Mutating a minibinder against DNA polymerase III subunit beta

The target is DNA polymerase III subunit beta from Desulfitobacterium.

Target sequence: MKHEAAINEYKERLSHKLGDNLIVAKLFGSVARGTDTPESDIDILVLLEDVDERTRDEIVEATVDVNVEHDVVICPVVMTATEYKFPLFQETSFYQAIEREGIVL

Starting minibinder sequence: SALEMFQQDIYDIMMKYFKDEDKELYELVKKLKENATGVAREDFEKLLKAYEENKEKMVEVFSKFGYSEEYLEDFLNLYKNMIEFLQ

Backbone model:
């Protein structure tokens, strides 16, 4: 309940701020697996076409606003589509976890 | 944490590629992993220093597997960007 409202608000804010630059947002980690505790971060992959200073500022603003409003800890992981396709990155257990358990928001 | 997971992956990937190619590089990265403090910026600075001090040898190993120097630096920058965003 608490996490669902915060996640939905975050997705709405990201969609509004980023438009077509936002390729996809995926929930992953303990919240996506259903093994979270009250102390768990909310891990969200934010996949973009491009990343620049303005885009980063907009994501930080949305993250801080939702974290304060909902008393949660959203931890965004921001990557471009190009970075997400790096072969060395795709060897990571990090990538495999997102592909295995990621939930499209 | 996602950052901690990705940091461990970087060490493990480097160790995997160095294991049969350069024993000294393998042991260097293993020691970095074993001595990691968990302070992401500090650990990244040590990794970057090790890379810069051993760049020619590290690039030589990865080039055998088709990875250019530019590609390796892009991969390291991905980690740097994650640290800077979360901090």
């Amino acid at each position: 309940m608490k996490h669902e409202a915060a996640i939905n608000e975050y997705k709405e804010r990201l969609s509004h701020k980023l438009g077509d630059n936002l390729i996809v947002a995926k929930l992953f980690g303990s919240v996506a697996r259903g093994t979270d505790t009250p102390e768990s971060d909310i891990d969200i992959l934010v996949l973009l076409e491009d990343v620049d200073e303005r885009t980063r500022d907009e994501i930080v603003e949305a993250t801080v606003d939702v974290n304060v409003e909902h008393d949660v800890v959203i931890c965004p992981v921001v990557m471009t589509a190009t970075e997400y396709k790096f072969p060395l990155f795709q060897e990571t257990s990090f990538y495999q976890a997102i592909e295995r358990e990621g939930i499209v928001l | 944490s996602a950052l901690e997971m990705f940091q461990q992956d970087i060490y493990d990937i480097m160790m995997k590629y160095f294991k049969d190619e350069d024993k000294e590089l393998y042991e260097l990265v293993k020691k970095l992993k074993e001595n990691a403090t968990g302070v992401a910026r500090e650990d990244f600075e040590k990794l970057l220093k090790a890379y810069e001090e051993n760049k020619e040898k590290m690039v030589e190993v990865f080039s055998k597997f088709g990875y250019s120097e530019e590609y390796l630096e892009d991969f390291l920058n991905l980690y740097k960007n994650m640290i800077e965003f979360l901090q």

All structures and outcomes here come from computation, and none has been measured in an experiment.

The first design, I13->V + D43->N + A50->V, is predicted to bind worse than the starting binder. In the binder's first helix, I13 rests against target E91 and T92, whereas the shorter valine only grazes them and target L88. Binder positions 43 and 50 make no lasting contact before or after. The looser fit may matter, but the three mutations cannot be separated, and the starting binder remains the best design so far.

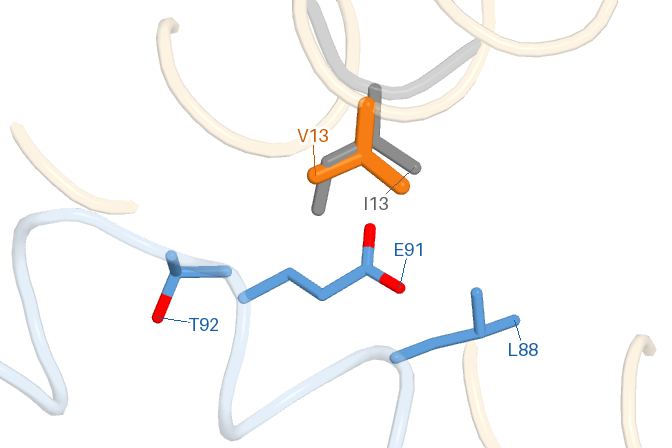
I13->V beside target L88, E91 and T92, with the old side chain in gray, the new one in orange and target residues in blue. Dashes in these pictures mark polar contacts in a single prediction; the description keeps to bonds found in a majority of the models.

D9->S + K16->Y + M82->K gives a large predicted loss. Binder D9 originally hydrogen-bonds to target S93 and to the backbone of S93 and F94, K16 forms a salt bridge with target E91, and M82 lies against target M79. The mutant cannot be placed reliably on the target, so its contacts are unknown. Plausibly serine is too short, tyrosine gives up the charge pairing, and lysine brings a charge to a nonpolar contact.

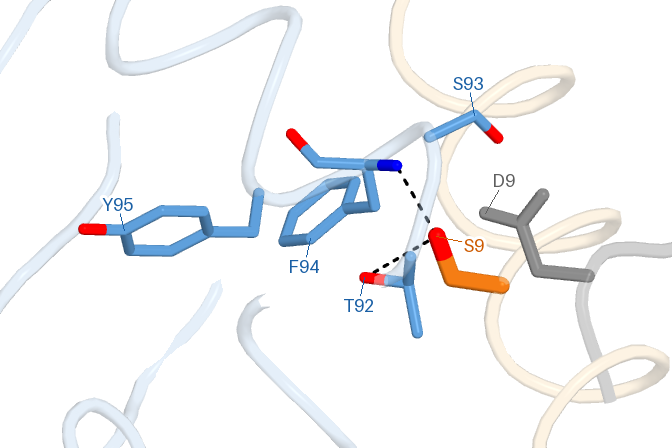
D9->S with target T92, S93, F94 and Y95.

F6->I + D9->E + F62->L is expected to reduce affinity sharply. No trustworthy binding mode emerges. Binder F6 had nestled against target F89, T92 and F94, and binder F62 against target L88, and both rings become smaller aliphatic groups. Glutamate keeps the charge of D9, but its extra carbon may carry the carboxylate past the backbone NH groups that suit it.

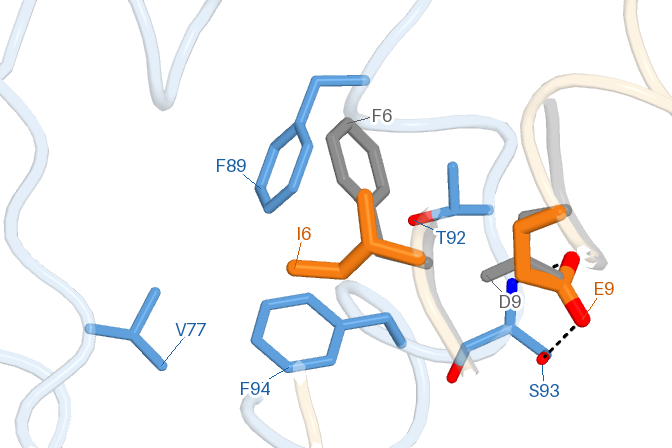
D9->E and F6->I near target F89, T92, S93 and F94.

A2->S + I13->H + L72->P is predicted to bind far worse. Binder S2 keeps the alanine's contacts with target F28 and F94 and adds a hydrogen bond to target D43. However, H13 no longer reaches target T92, and binder Y17 stops leaning on target E91. Proline removes a light touch on target L88 and, lacking a backbone NH, may distort the binder's fourth helix. An added hydrogen bond does not guarantee a better design.

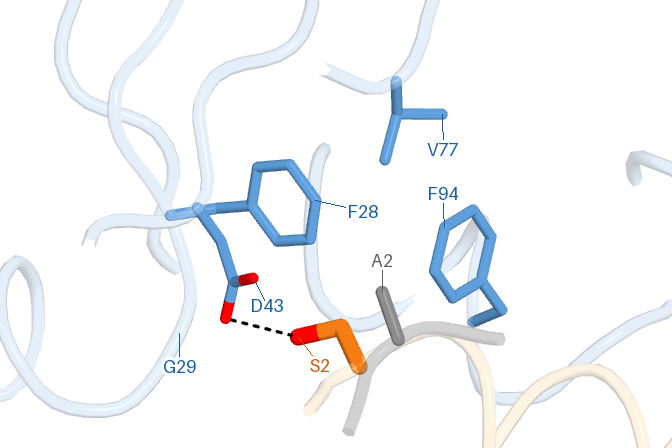
A2->S among target F28, D43 and F94.

With D9->H + Y17->L + M82->V, the predicted loss is large, and the binder's position is uncertain. Histidine removes the carboxylate facing target S93 and F94, leucine cannot make the tyrosine's hydrogen bond to target E91, and valine has less reach toward target M79. Any of these could contribute.

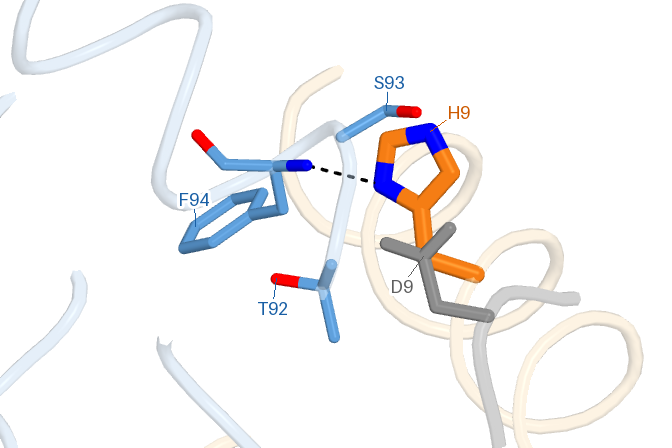
D9->H next to target T92, S93 and F94.

I13->A + F62->Y + L78->W is expected to hurt considerably. Binder A13 only brushes the target, while Y62 still meets target L88. W78 keeps the leucine's contacts with target M79, E83 and F89 and adds a hydrogen bond to the backbone of target V78. Yet binder D74 loses target F86, and binder F85 loses target R56, so the bulky indole may be pushing its helix out of place.

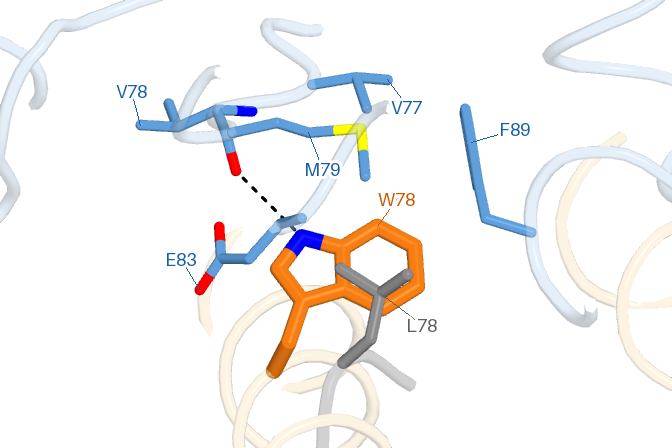
L78->W with target V78, M79, E83 and F89.

I13->V + Y67->Q + Y79->L is predicted to bind better than the starting binder. In a binder loop, Y67 lay against target P87 and L88. Glutamine gives up P87 but keeps L88, and its amide hydrogen-bonds to target E91. Binder position 79 stays out of contact, and V13 this time holds both target E91 and T92, so valine is tolerable here.

Elsewhere, binder L72 settles against target L88, L78 reaches target F86, and N81 hydrogen-bonds to target E83. Binder D9 keeps its backbone hydrogen bonds but loses the other one to target S93, and F85 leaves target V60. The new bond to E91 is an appealing explanation, though Q67 is not tested alone. All three mutations are carried forward as the best design so far.

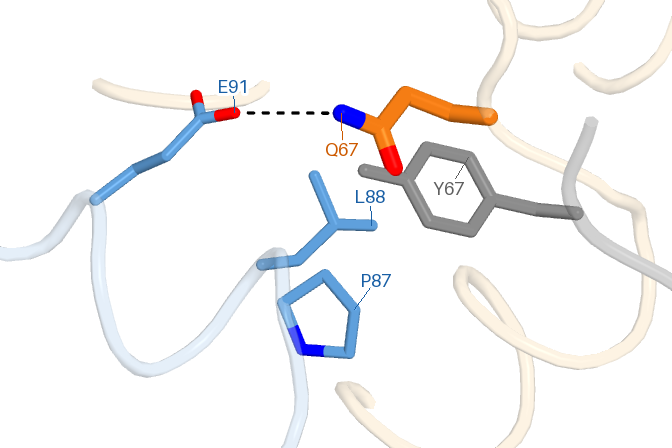
Y67->Q beside target P87, L88 and E91.

Against this new baseline, F62->M + L78->F + L86->P brings a large predicted loss. Binder F78 touches the same target residues as leucine, but M62 scarcely reaches target L88, and proline may disturb the end of the fourth helix. Binder Y71 gains contacts with target F86 and L88, while Q67 loses its bond to target E91, L72 loses L88 and D74 loses F86. The rearrangement appears to cost more than it returns.

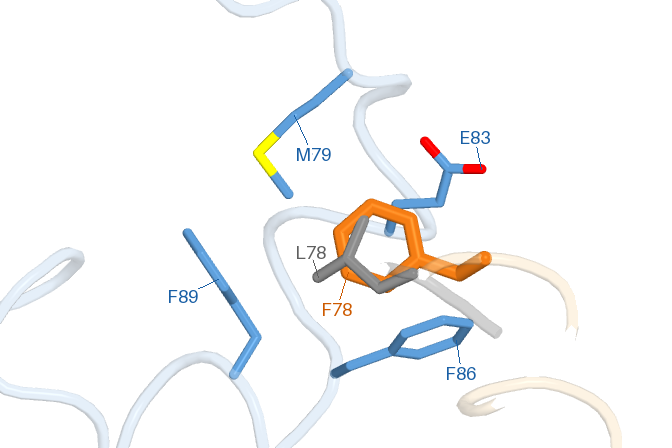
L78->F against target M79, E83, F86 and F89.

V13->A + Y17->N + L78->V is expected to reduce affinity greatly, and it yields no dependable model of the complex. Every side chain shrinks. Binder V13 and Y17 had together covered target L88, E91 and T92, and L78 had filled the space by target M79, F86 and F89, so lost packing on both helices is a likely cause.

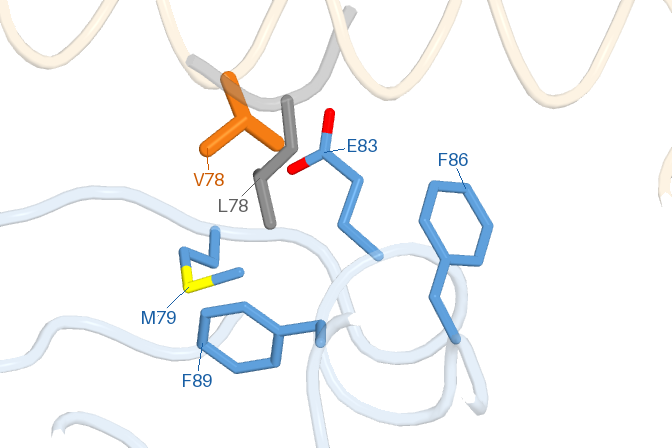
L78->V near target M79, E83, F86 and F89.

Y71->F + F75->I + L78->V is predicted to bind much worse, with no clear placement on the target. Binder Y71, which lay on target P87, loses only its hydroxyl. F75 had spanned target L88, F89 and T92. Isoleucine and valine branch close to the backbone, so they may both underfill this nonpolar patch and favor the helix less.

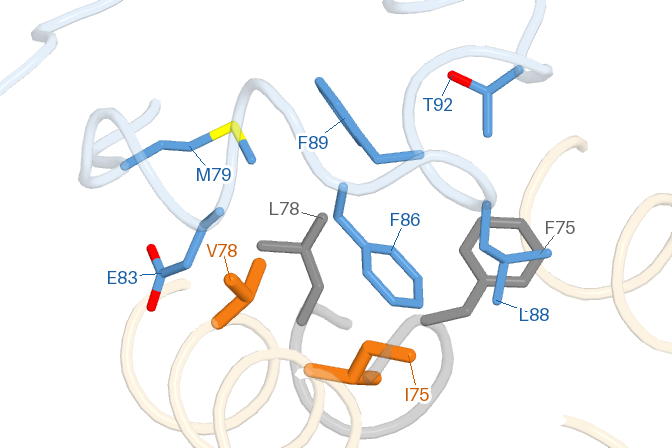
L78->V and F75->I facing target M79, F86, L88, F89 and T92.

For L78->H + F85->Q + L86->A, a large loss is predicted, and the binding geometry is unresolved. Binder F85 had rested on target R56, I59 and V78, while L86 only skimmed target P76. Histidine and glutamine put polar groups where nonpolar side chains met largely nonpolar surfaces, and burying such groups without partners is usually costly.

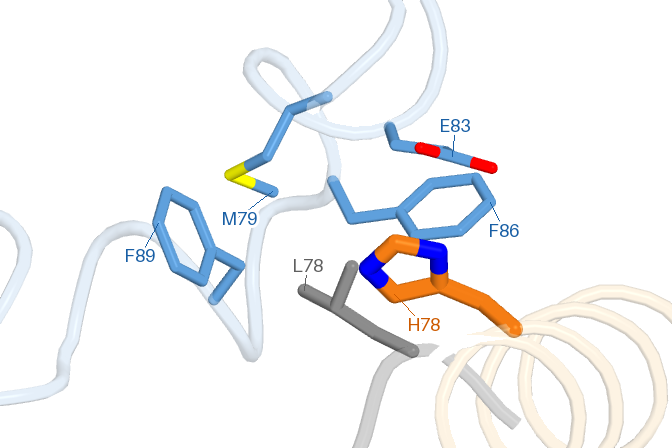
L78->H with target M79, E83, F86 and F89.

S1->F + F75->L + L78->E is expected to hurt badly. Again, no reliable complex forms in the prediction. Binder S1 had no stable contact to lose, but leucine offers target L88 and F89 less surface than F75 did. Glutamate at binder position 78 would sit among nonpolar groups and near the like charge of target E83, a probable liability.

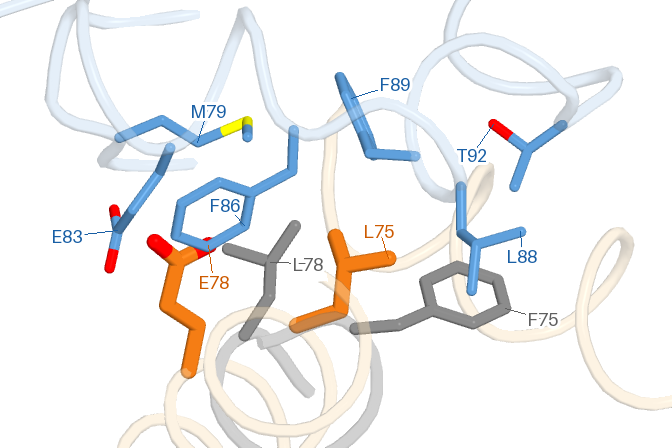
L78->E and F75->L, overlaid on the earlier design's pose, near target M79, E83, L88 and F89.

A2->F + Y71->P + F85->L is predicted to bind far worse, leaving the new contacts undetermined. The small binder A2 fitted against target F28 and F94, where a ring may not have room. Proline removes the aromatic contact with target P87 and may bend the helix, while leucine shrinks the side chain facing target I59 and V78.

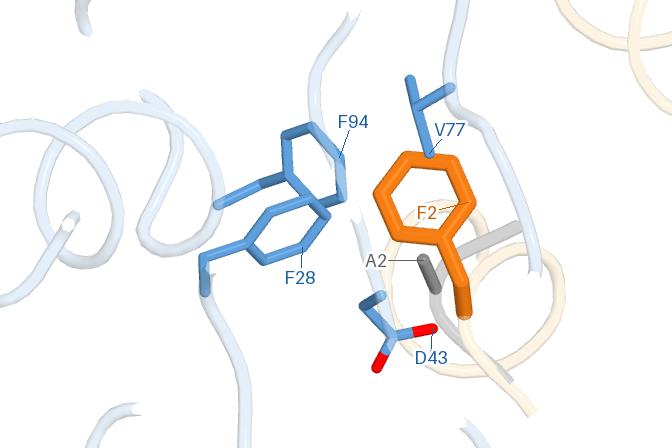
A2->F, superimposed on the earlier design's pose, by target F28, D43, V77 and F94.

F62->Y + F85->Y + L86->M also gives a large predicted loss. Binder Y62 hardly meets target L88, and Y85 keeps target R56 and V78 but trades I59 for V51. Binder M86 gains target V77, and M82 gains target F94. Meanwhile, binder Q67 loses its bond to target E91, and L72 leaves target L88. The gains at one end seem not to offset this loosening at the other.

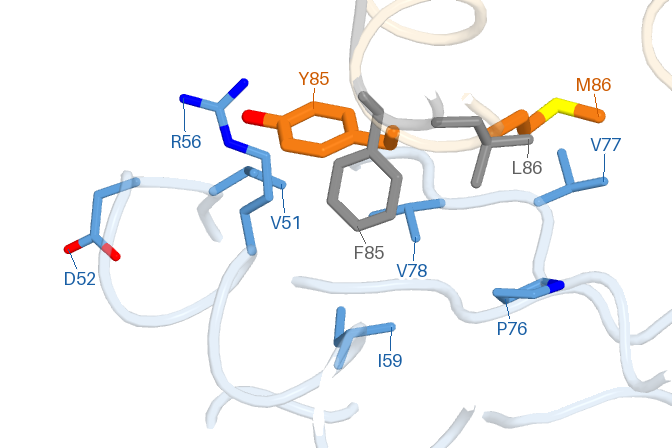
F85->Y and L86->M among target V51, R56, I59, V77 and V78.

S1->P + Q67->M + Y71->W is expected to reduce affinity markedly. Binder P1 picks up target D41, and W71 stays on target P87. M67 still touches target L88 but has no amide to bond with target E91. Binder V13 also loses target T92, and L72 loses L88. The result fits a useful role for the glutamine, without proving it.

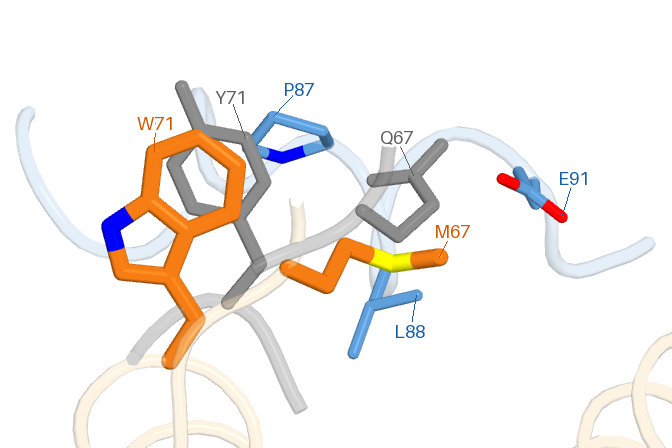
Q67->M and Y71->W beside target P87, L88 and E91.

Q8->G + I10->V + E84->D is predicted to bind better. None of these binder positions makes lasting contact with the target, before or after, and the only new contact is between binder M5 and target S93. A subtle shift of the first helix is possible, but the contacts do not really explain the gain. These mutations join the earlier three in the best design so far.

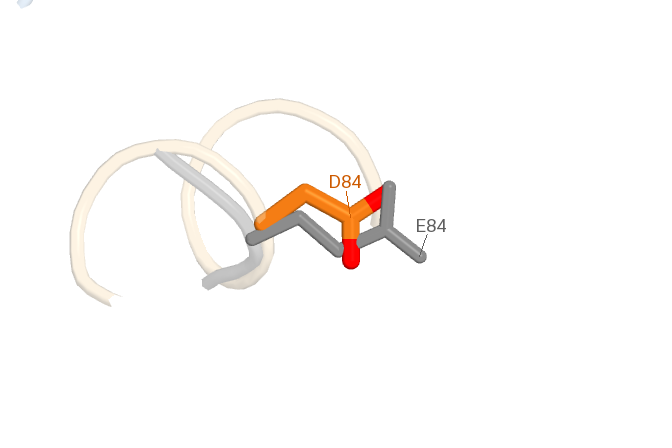
E84->D, with no target residue close enough to be drawn.

D9->F + V13->L + Y71->M is expected to hurt. Binder F9 lies against target T92, S93 and F94 but cannot make the aspartate's backbone hydrogen bonds. L13 exchanges target T92 for L88, and M71 leaves target P87. Binder K16 also loses its salt bridge to target E91, M5 loses S93 and F6 loses T92. Added nonpolar surface seems an inadequate substitute for these interactions.

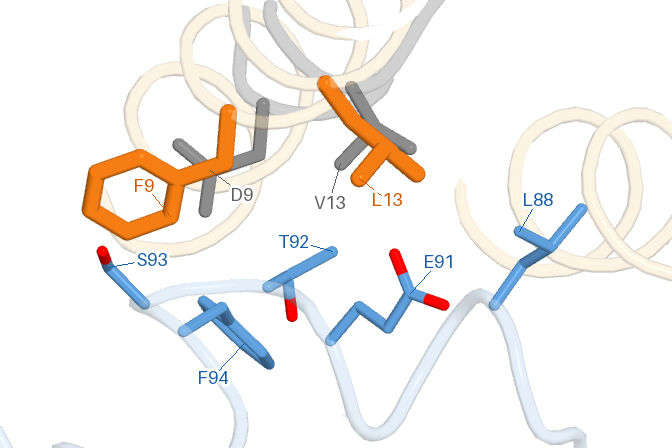
D9->F and V13->L along target L88, E91, T92, S93 and F94.

V39->D + A50->V + L72->I leaves predicted binding about the same. Binder positions 39 and 50 stay clear of the target, and I72 only grazes target L88, where leucine sat firmly. That contact may therefore be dispensable. The mutations are not kept.

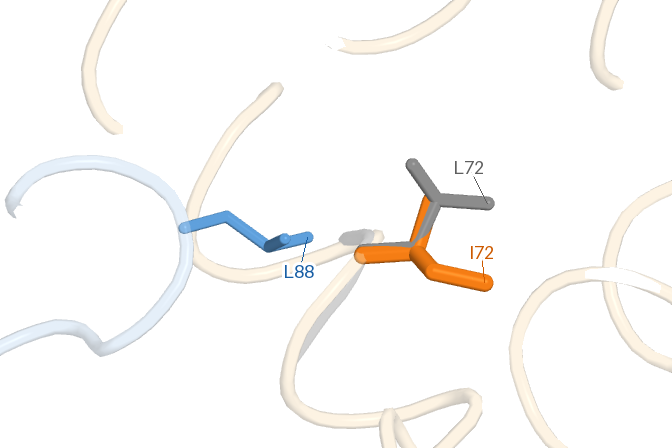
L72->I next to target L88.

The best design overall carries Q8->G + I10->V + I13->V + Y67->Q + Y79->L + E84->D. Its modelled interface is confident, and it is predicted to bind far better than the starting binder.

Final sequence: SALEMFQGDVYDVMMKYFKDEDKELYELVKKLKENATGVAREDFEKLLKAYEENKEKMVEVFSKFGQSEEYLEDFLNLLKNMIDFLQ

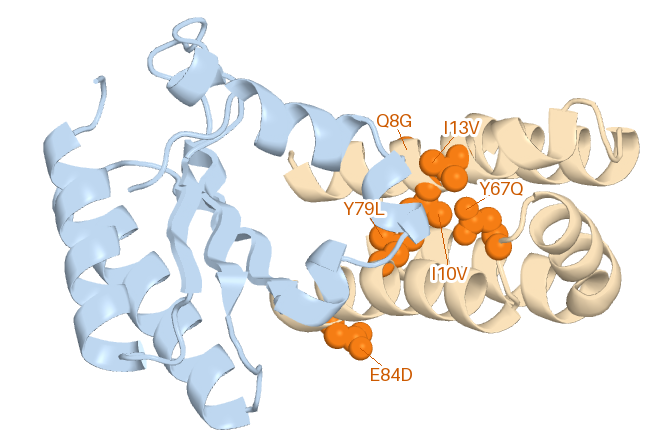
The whole final complex, with the target in pale blue, the binder in pale orange and side chains that differ from the start as orange spheres.

Because mutations always come in groups, the preferences at single positions are inferences. The predictions favor a binder that covers the target's stretch from F86 to F94 with nonpolar side chains and a few well-placed polar ones. Aspartate at binder position 9 accepts hydrogen bonds from the backbone of target S93 and F94, and every design replacing it fares worse. Target E91 is best served by a positive charge at binder position 16 and hydrogen-bond donors at 17 and 67.

For packing, the predictions favor phenylalanine at binder positions 6, 62 and 75 around target L88, F89 and F94, tyrosine at 71 on target P87, and phenylalanine at 85 against target R56, I59 and V78. Binder position 2 suits a small side chain, 13 a compact branched one, and 82 a flexible nonpolar one. Leucine at binder position 78 fits the patch at target M79, F86 and F89, and designs with larger, smaller or polar replacements all lose predicted affinity. The predictions argue against prolines in the fourth helix, charges on the nonpolar patches, and new contacts gained at the expense of those around target L88 and E91.